A lone phenylalanine is the only aromatic residue at this site, a mostly helical surface of aliphatic and charged side chains on a chorismate mutase domain-containing protein from Methanobacteriales. The binder is a 90-residue minibinder with two helices.

Target sequence: MDRAEALQLLEESRKKIDILDEEIIKLIKERTSLASDILKAKLVLGMEIHDPEREEFIHHKIREIAVEQGIDEDSLTQIIMILTDMSKKEQQKIQGGKRYGKH

Starting binder: QLTLEEKMIIARMIISRMEFYLNMLQREVRRYRRRRRSGGGGDDDEDEELMYFVQRTMKILRRLMKRARRIYRRLRREARRQRRRRRQQQ

Co-folded model of the target and the binder:
């Protein structure tokens, strides 16, 4: 393999990672937009809107996987907080728990 | 910027949470349908529209989970490759 071929392979690998970054952002947006649909579905079925025991169970399992993979726990906590906050803000707009346009 | 491993965790959280909601919604739809059949209820268009909305939400959840699983596997592969290169350089 000559140097030009090696540089081309490295460039192609970087492009794959860039595409994956865009897809992760899209996943986060779609997850956040589903908060309203999930809330409405819970209301239709007469289910509890908030289930803190289930939330803790999911976070505990994710923490176990992160430790197994050697991922920094502070970074994991920040990721969980950001995703949770985004979902809470979307649900609050639907429920009207905070006055619309308050600032 | 986020590491590949941190991106993997984001995808994994999306998968786990959506899988939980999908399983929950599936169980409750089955319970709702059994109650309607037993009650011999009349024609109720509002209930059918609401149930259509729930089923549409379940379809969207399945689609998101499938995409998230694909992205997770691709990220995991790249993260493993990157870790091996770092160890070989030490």
């Amino acid at each position: 393999m000559d140097r030009a071929e090696a540089l081309q392979l490295l460039e192609e690998s970087r492009k794959k990672i860039d595409i994956l970054d865009e897809e992760i952002i899209k996943l986060i947006k779609e997850r956040t937009s589903l908060a309203s649909d999930i809330l409405k579905a819970k209301l239709v079925l007469g289910m509890e809107i908030h289930d803190p025991e289930r939330e803790e169970f999911i976070h505990h399992k994710i923490r176990e996987i992160a430790v197994e993979q050697g991922i920094d726990e502070d970074s994991l906590t920040q990721i969980i907080m950001i995703l949770t906050d985004m979902s809470k803000k979307e649900q609050q707009k639907i429920q009207g728990g905070k006055r619309y346009g308050k600032h | 910027q986020l590491t590949l491993e941190e991106k993997m965790i984001i995808a994994r959280m999306i998968i786990s949470r959506m899988e939980f909601y999908l399983n929950m919604l599936q169980r409750e739809v089955r319970r709702y349908r059994r109650r309607r059949r037993s009650g011999g209820g009349g024609d109720d268009d509002e209930d059918e529209e609401l149930m259509y909305f729930v089923q549409r939400t379940m379809k969207i959840l399945r689609r998101l989970m499938k995409r998230a699983r694909r992205i997770y596997r691709r990220l995991r592969r790249e993260a493993r490759r990157q870790r091996r290169r770092r160890r070989q350089q030490q």

Every structure and binding effect here is calculated, with nothing measured at the bench. Mutations are always in the binder, and each variant is compared with its parent, the best design so far.

## Variant 1: I10R/R12L

I10R/R12L moves a positive charge along helix 1, trading places with an aliphatic side chain. The starting binder has no reliable placement on the target, so neither old residue has known partners. The variant's predicted binding underperforms the parent's. Its placement is also uncertain, leaving no contacts to explain the drop, and the parent stays.

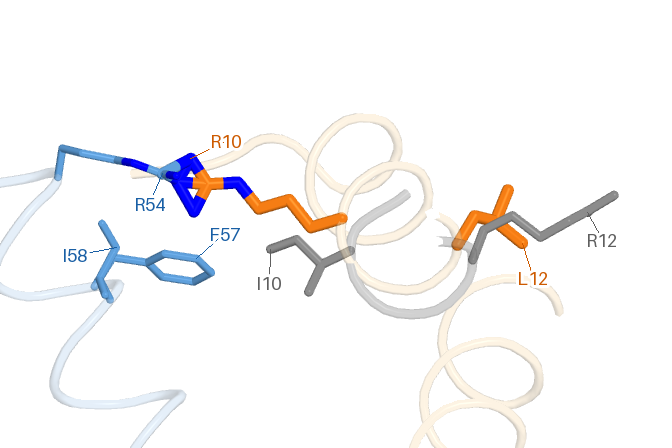
I10R/R12L near target R54, F57 and I58, with the old binder overlaid on the new pose, old side chains in gray, new ones in orange and target residues in blue. Dashes in these pictures mark polar contacts in a single prediction; a bond that most other predictions lack is treated as absent in the text.

## Variant 2: I14L/E78P

This pair changes the branching of I14 in helix 1 and replaces E78 in helix 2 with proline. If you make I14L/E78P, modelled binding goes down. The complex remains unresolved. Proline lacks a backbone amide hydrogen and may disrupt the helix, but its effect cannot be separated from the leucine's.

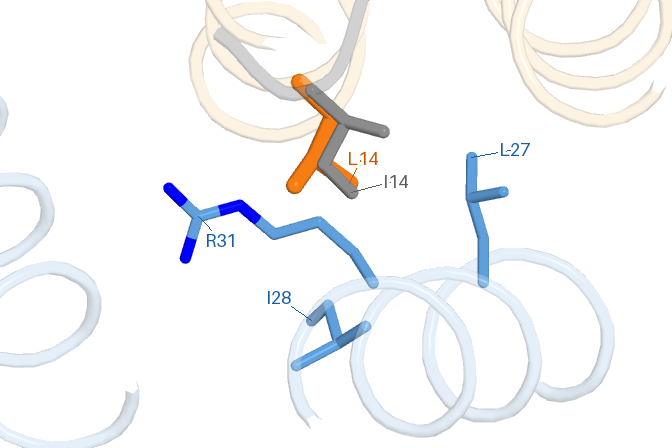
I14L beside target L27, I28 and R31.

## Variant 3: E6D/K7S

E6D shortens an acidic side chain early in helix 1, and K7S removes the positive charge next door. Introduced together, they are a neutral change for predicted binding. No dependable binding mode emerges, so the tie says little about either position, and neither mutation is kept.

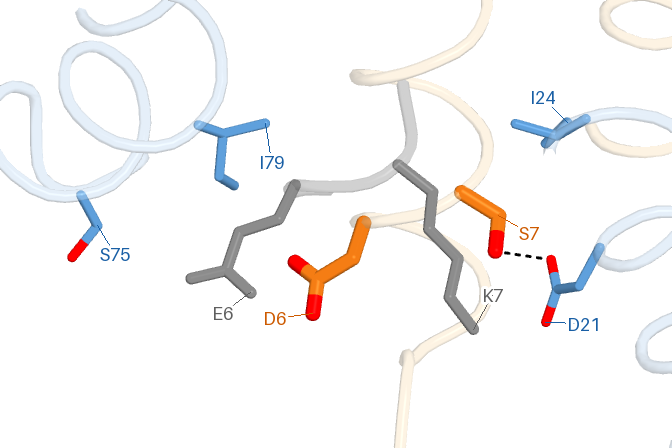
E6D/K7S with target D21, I24, S75 and I79.

## Variant 4: I14V/R56F

I14V trims a carbon from a helix 1 side chain, while R56F exchanges a helix 2 charge for an aromatic ring. Engineered into the parent, the pair is expected to loosen binding. Both substitutions at binder I14 have now come in weaker variants, but each has a companion mutation and no trustworthy contacts, so the cause stays open.

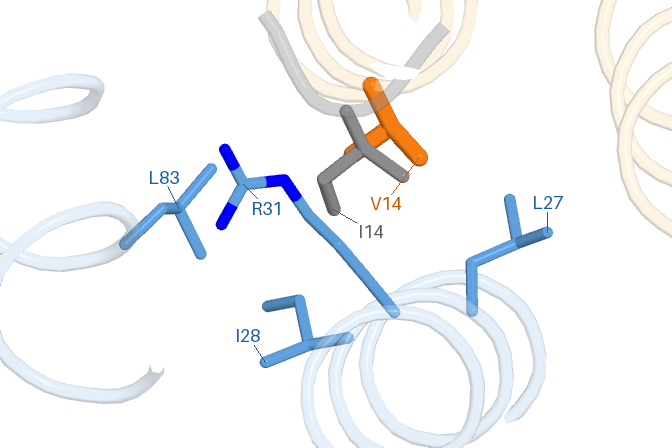
I14V among target L27, I28, R31 and L83.

## Variant 5: E28Q/L75P

E28Q turns a helix 1 acid into an amide, and L75P replaces a helix 2 leucine with proline. Against the parent, this variant loses on computed affinity. A distorted helix is again plausible, although neither design docks clearly enough to show what changes.

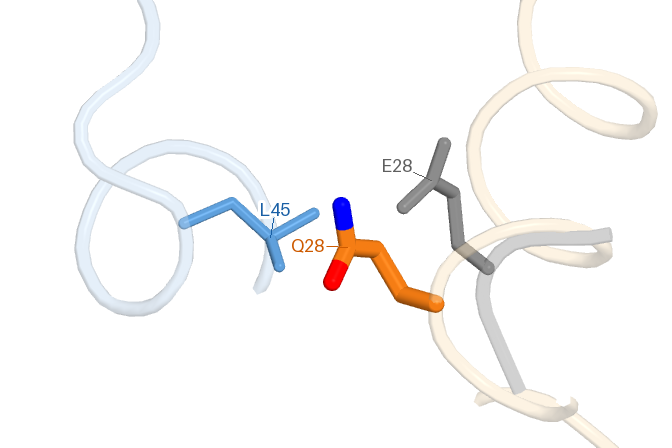
E28Q near target L45, with the old binder superimposed on the new pose.

## Variant 6: R74K/E78D

These helix 2 mutations keep both charges while altering their reach and shape. The R74K/E78D variant's modelled binding falls short of the parent's. Aspartate generally favors helices less than glutamate does, which might contribute, but there is no settled interface to interpret.

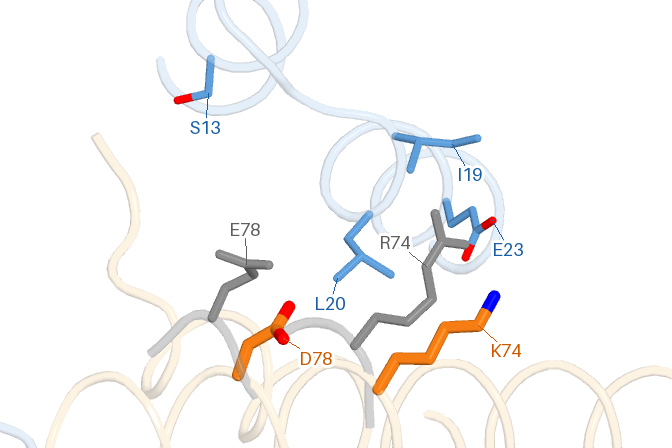
R74K/E78D with target S13, I19, L20 and E23.

## Variant 7: K7T/L64R

K7T removes a charge from helix 1, and L64R puts one in place of a hydrophobic residue in helix 2. Make both and predicted binding drops. The geometry is too uncertain, before and after, to say why. The starting design remains the parent.

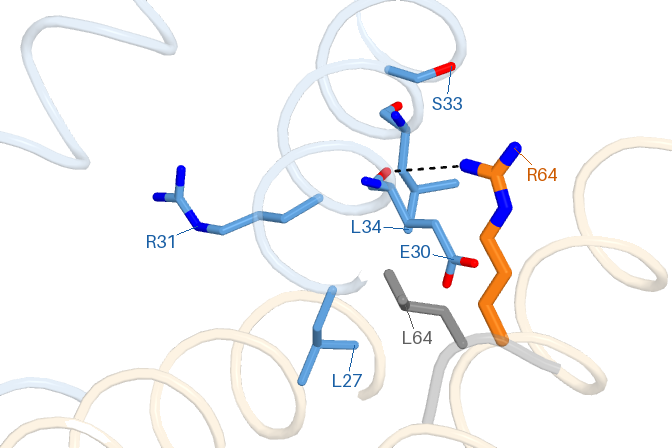
L64R beside target L27, E30, R31, S33 and L34.

## Variant 8: Y21D

Y21D replaces a large aromatic residue in helix 1, whose partners cannot be assigned, with a short acidic one. Introduced alone, it is a large improvement for predicted binding, and this variant becomes the parent.

The binder now has a well-defined placement, with its D21 forming salt bridges to target R31 and R54. The likely reason is charge complementarity: a carboxylate can engage both arginines and offset their positive charge, which tyrosine cannot neutralize. Because this is a single mutation, the gain belongs to position 21.

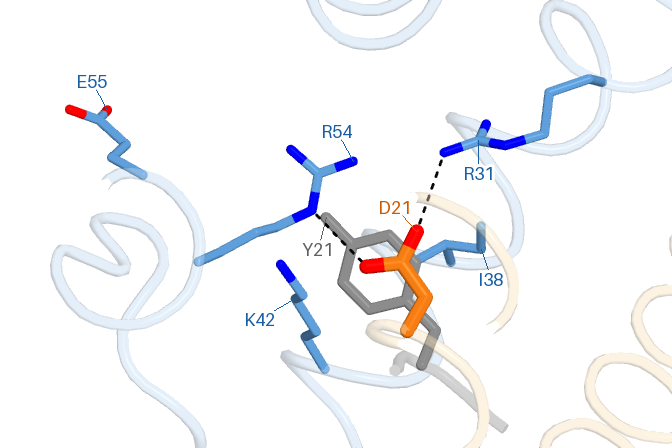
Y21D with target R31, I38, K42, R54 and E55.

## Variant 9: R17T/I60R

In the parent, binder R17 lies against target I58 and L83, close to the like charges of target R31 and R54. Binder I60 touches target L34. Built into this parent, R17T/I60R tightens modelled binding and is carried forward.

The new T17 keeps the contact with target I58, while R60 still meets target L34 and adds a salt bridge to D37. Elsewhere, binder D21 gains target I38 and binder L64 gains target L27 and R31, though binder I14 loses target I28. Relief of repulsion at position 17 and the new ion pair at position 60 could both help, and the variant does not separate them.

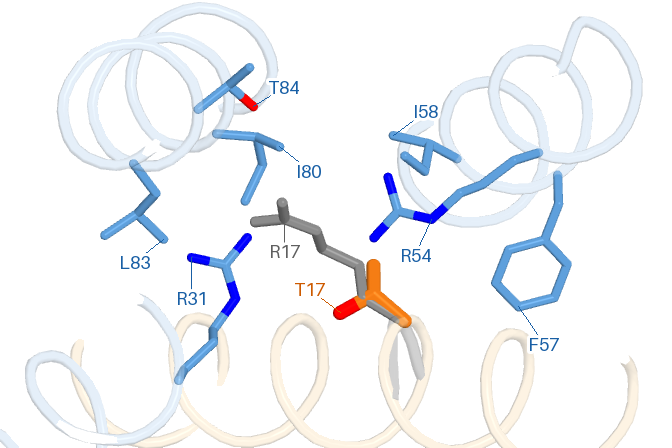
R17T surrounded by target R31, R54, F57, I58, I80, L83 and T84.

## Variant 10: F20L/L50M

Binder F20 rests against target E53, R54 and the lone phenylalanine, F57. Binder L50 meets target V44. Against the parent, F20L/L50M loses on predicted affinity and is dropped.

The leucine at binder position 20 retains target R54 and F57 but loses E53, and M50 still reaches target V44. New contacts from binder I9 to target I71 and binder L25 to target A41 do not compensate. A flat ring may cover this patch better than leucine does, though the flexible methionine could share the blame.

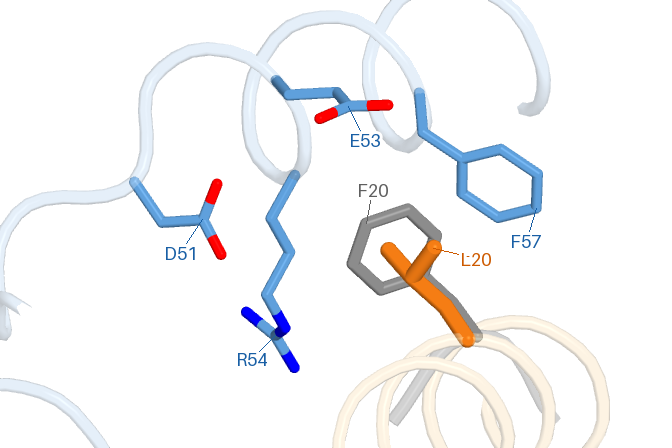
F20L against target D51, E53, R54 and F57.

## Variant 11: M24Q/L50T

Both mutations make a hydrophobic position polar. Binder M24 lies along target K42 and M47, and binder L50 touches target V44. The M24Q/L50T variant's computed binding outperforms the parent's, so both are kept.

Binder Q24 holds on to target M47 and adds hydrogen bonds to K42 and D51, while T50 still touches target V44. Binder D21 gains a salt bridge to target K42 and binder L25 reaches target A41, but binder V54 loses target V44. Glutamine probably suits this mixed patch because it has roughly methionine's length and a tip that can both donate and accept hydrogen bonds. The threonine's share of the gain is unknown.

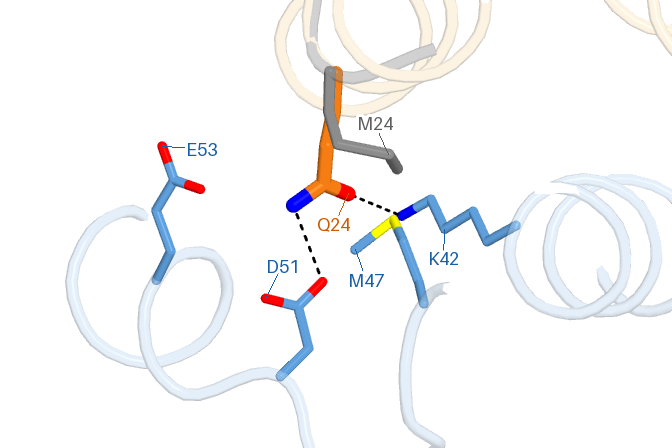
M24Q with target K42, M47, D51 and E53.

## Variant 12: Q24K/L61D

Binder Q24 hydrogen-bonds to target K42 and D51 and touches M47, while binder L61 sits against target L34 and I38. If you make Q24K/L61D, predicted binding stays about where it is, and the parent stands.

Binder K24 keeps target M47 and trades the hydrogen bonds for salt bridges to D51 and E53. Binder D61 only grazes the two hydrophobic residues that leucine covered, and several other contacts shift, including a new hydrogen bond from binder R60 to target S33. Better charge pairing may offset poorer packing, or both effects may be small.

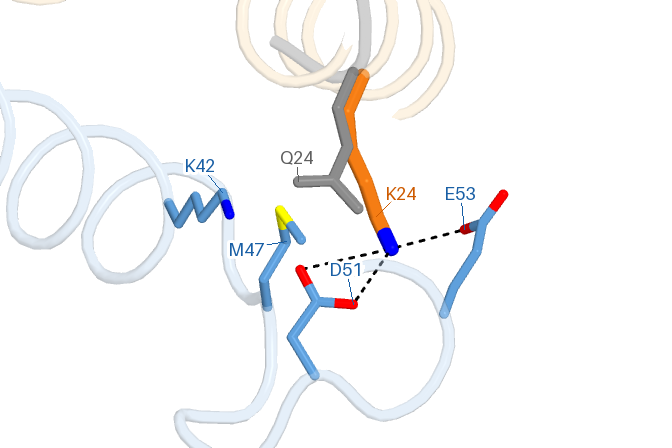
Q24K with target K42, M47, D51 and E53.

## Variant 13: R27K/Y32W

Binder R27 forms a salt bridge with target E53, and binder Y32 leans on target L45. In this binder, R27K/Y32W is computed to be neutral for binding and is not adopted.

K27 has no persistent target partner, while W32 meets the same leucine as the tyrosine did. This suggests that the salt bridge is worth little, as is common for solvent-exposed ion pairs, and that the larger ring finds nothing extra to cover.

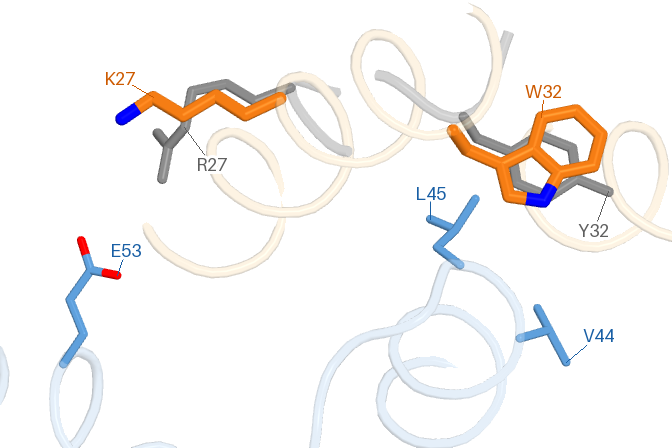
R27K/Y32W near target V44, L45 and E53.

## Variant 14: T57V

Binder T57 contacts target D37 and I38, and valine swaps its hydroxyl for a methyl group. Engineered into the parent, T57V roughly preserves modelled binding. V57 keeps both neighbors and adds target A41, and binder I10 picks up target L83. The hydroxyl seems dispensable, and the added contacts bring no clear benefit. The parent keeps its threonine.

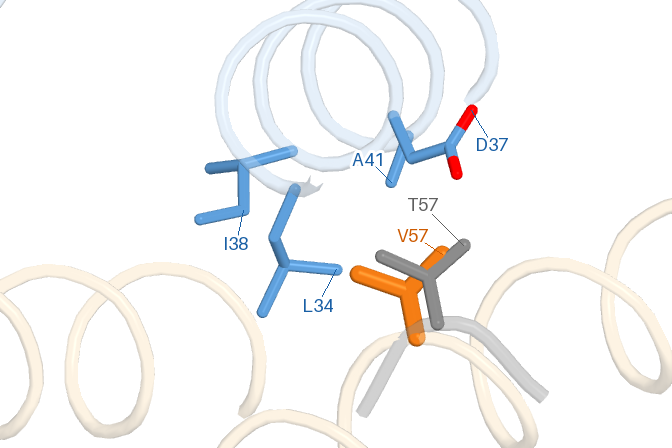
T57V beside target L34, D37, I38 and A41.

## Variant 15: F53S/T57S

Binder F53 covers target D37, K40 and A41, and one turn along, binder T57 touches target D37 and I38. Against the parent, F53S/T57S ties on predicted affinity and is left behind.

S53 makes no lasting target contact, S57 retains only target D37, and binder D21 loses its packing against target K42. The contacts do not explain why this costs so little. Together with T57V, it suggests a tolerant stretch of helix 2.

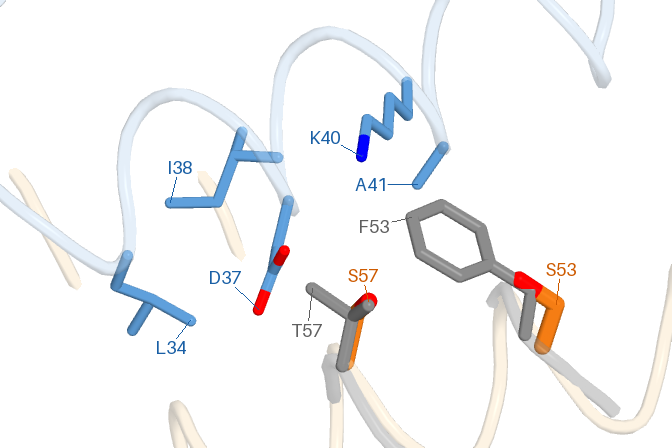
F53S/T57S with target L34, D37, I38, K40 and A41.

## Variant 16: R31K

The binder's own R31 has no regular contact with the target, and lysine conserves its charge. The R31K variant's expected binding parallels the parent's. K31 finds no steady partner either, as fits a conservative swap outside the interface. The parent is unchanged.

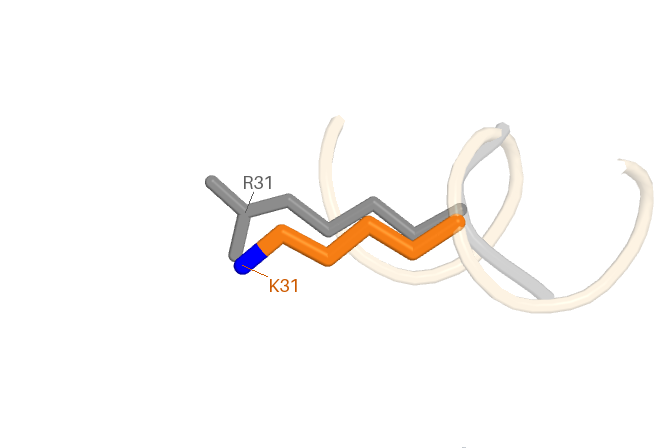
R31K in the binder, with no target residue near enough to draw.

## Variant 17: L2M/A11V

Binder L2 sits in a loop and A11 in helix 1, and neither consistently touches the target. If you make L2M/A11V, predicted binding goes up, and both mutations are kept.

V11 now reaches target I24, while M2 still has no stable partner. Binder R67 also ends up near the like charge of target K26, without erasing the gain. Valine's extra methyl groups probably fill space that alanine leaves open, though a contribution from the methionine cannot be excluded.

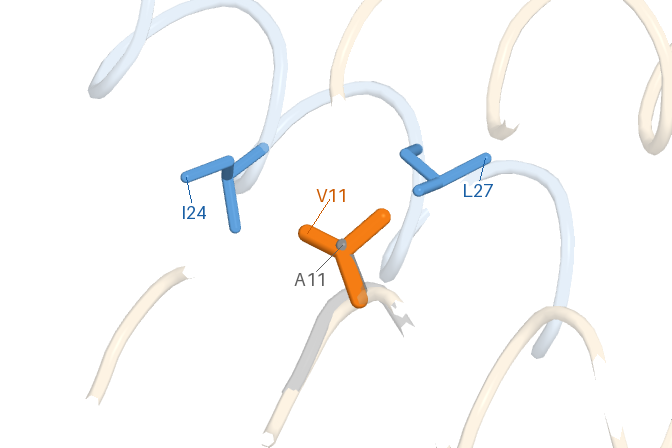
A11V beside target I24 and L27.

## What this target wants

The best design is variant 17, which carries L2M/A11V/R17T/Y21D/M24Q/L50T/I60R. It is predicted to bind far better than the starting binder, with a confidently modelled interface.

Final binder: QMTLEEKMIIVRMIISTMEFDLNQLQREVRRYRRRRRSGGGGDDDEDEETMYFVQRTMKRLRRLMKRARRIYRRLRREARRQRRRRRQQQ

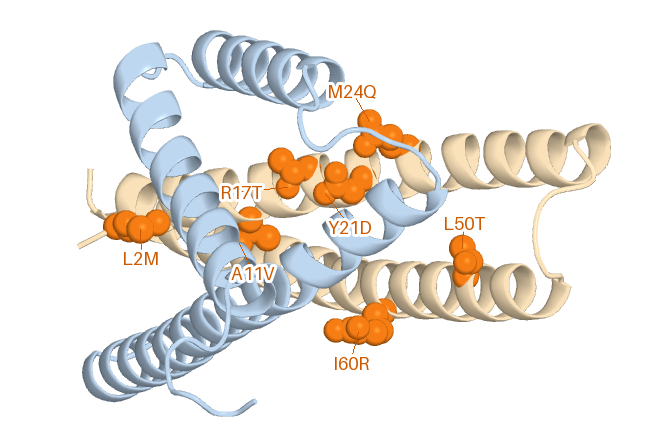
The whole final complex, with the target in pale blue, the binder in pale orange and side chains that differ from the start as orange spheres.

Above all, the predictions favor an acidic side chain at binder position 21, facing the target's basic cluster of R31, K42 and R54. In the final model, this aspartate pairs with K42 and R54. On the evidence of paired mutations, they also favor a small neutral residue at binder position 17, a long polar one at 24 to reach target D51 and E53, and arginine at 60 opposite target D37.

Hydrophobic packing surrounds this polar center. The models favor valine at binder position 11 against target I24 and, tentatively, phenylalanine at 20 against target F57. Binder I9 and M13 cover the patch around target I65, while binder I14, L64, I71 and L75 line the strip formed by target L20, I24 and L27, although none of these is tested alone. Binder positions 27, 31, 32, 53 and 57 appear to tolerate the substitutions tried.

The predictions argue, with less certainty, against pointing a positive charge at the target's arginine pair or putting proline late in helix 2. They favor matching each side chain to the local charge and shape over simply adding contacts.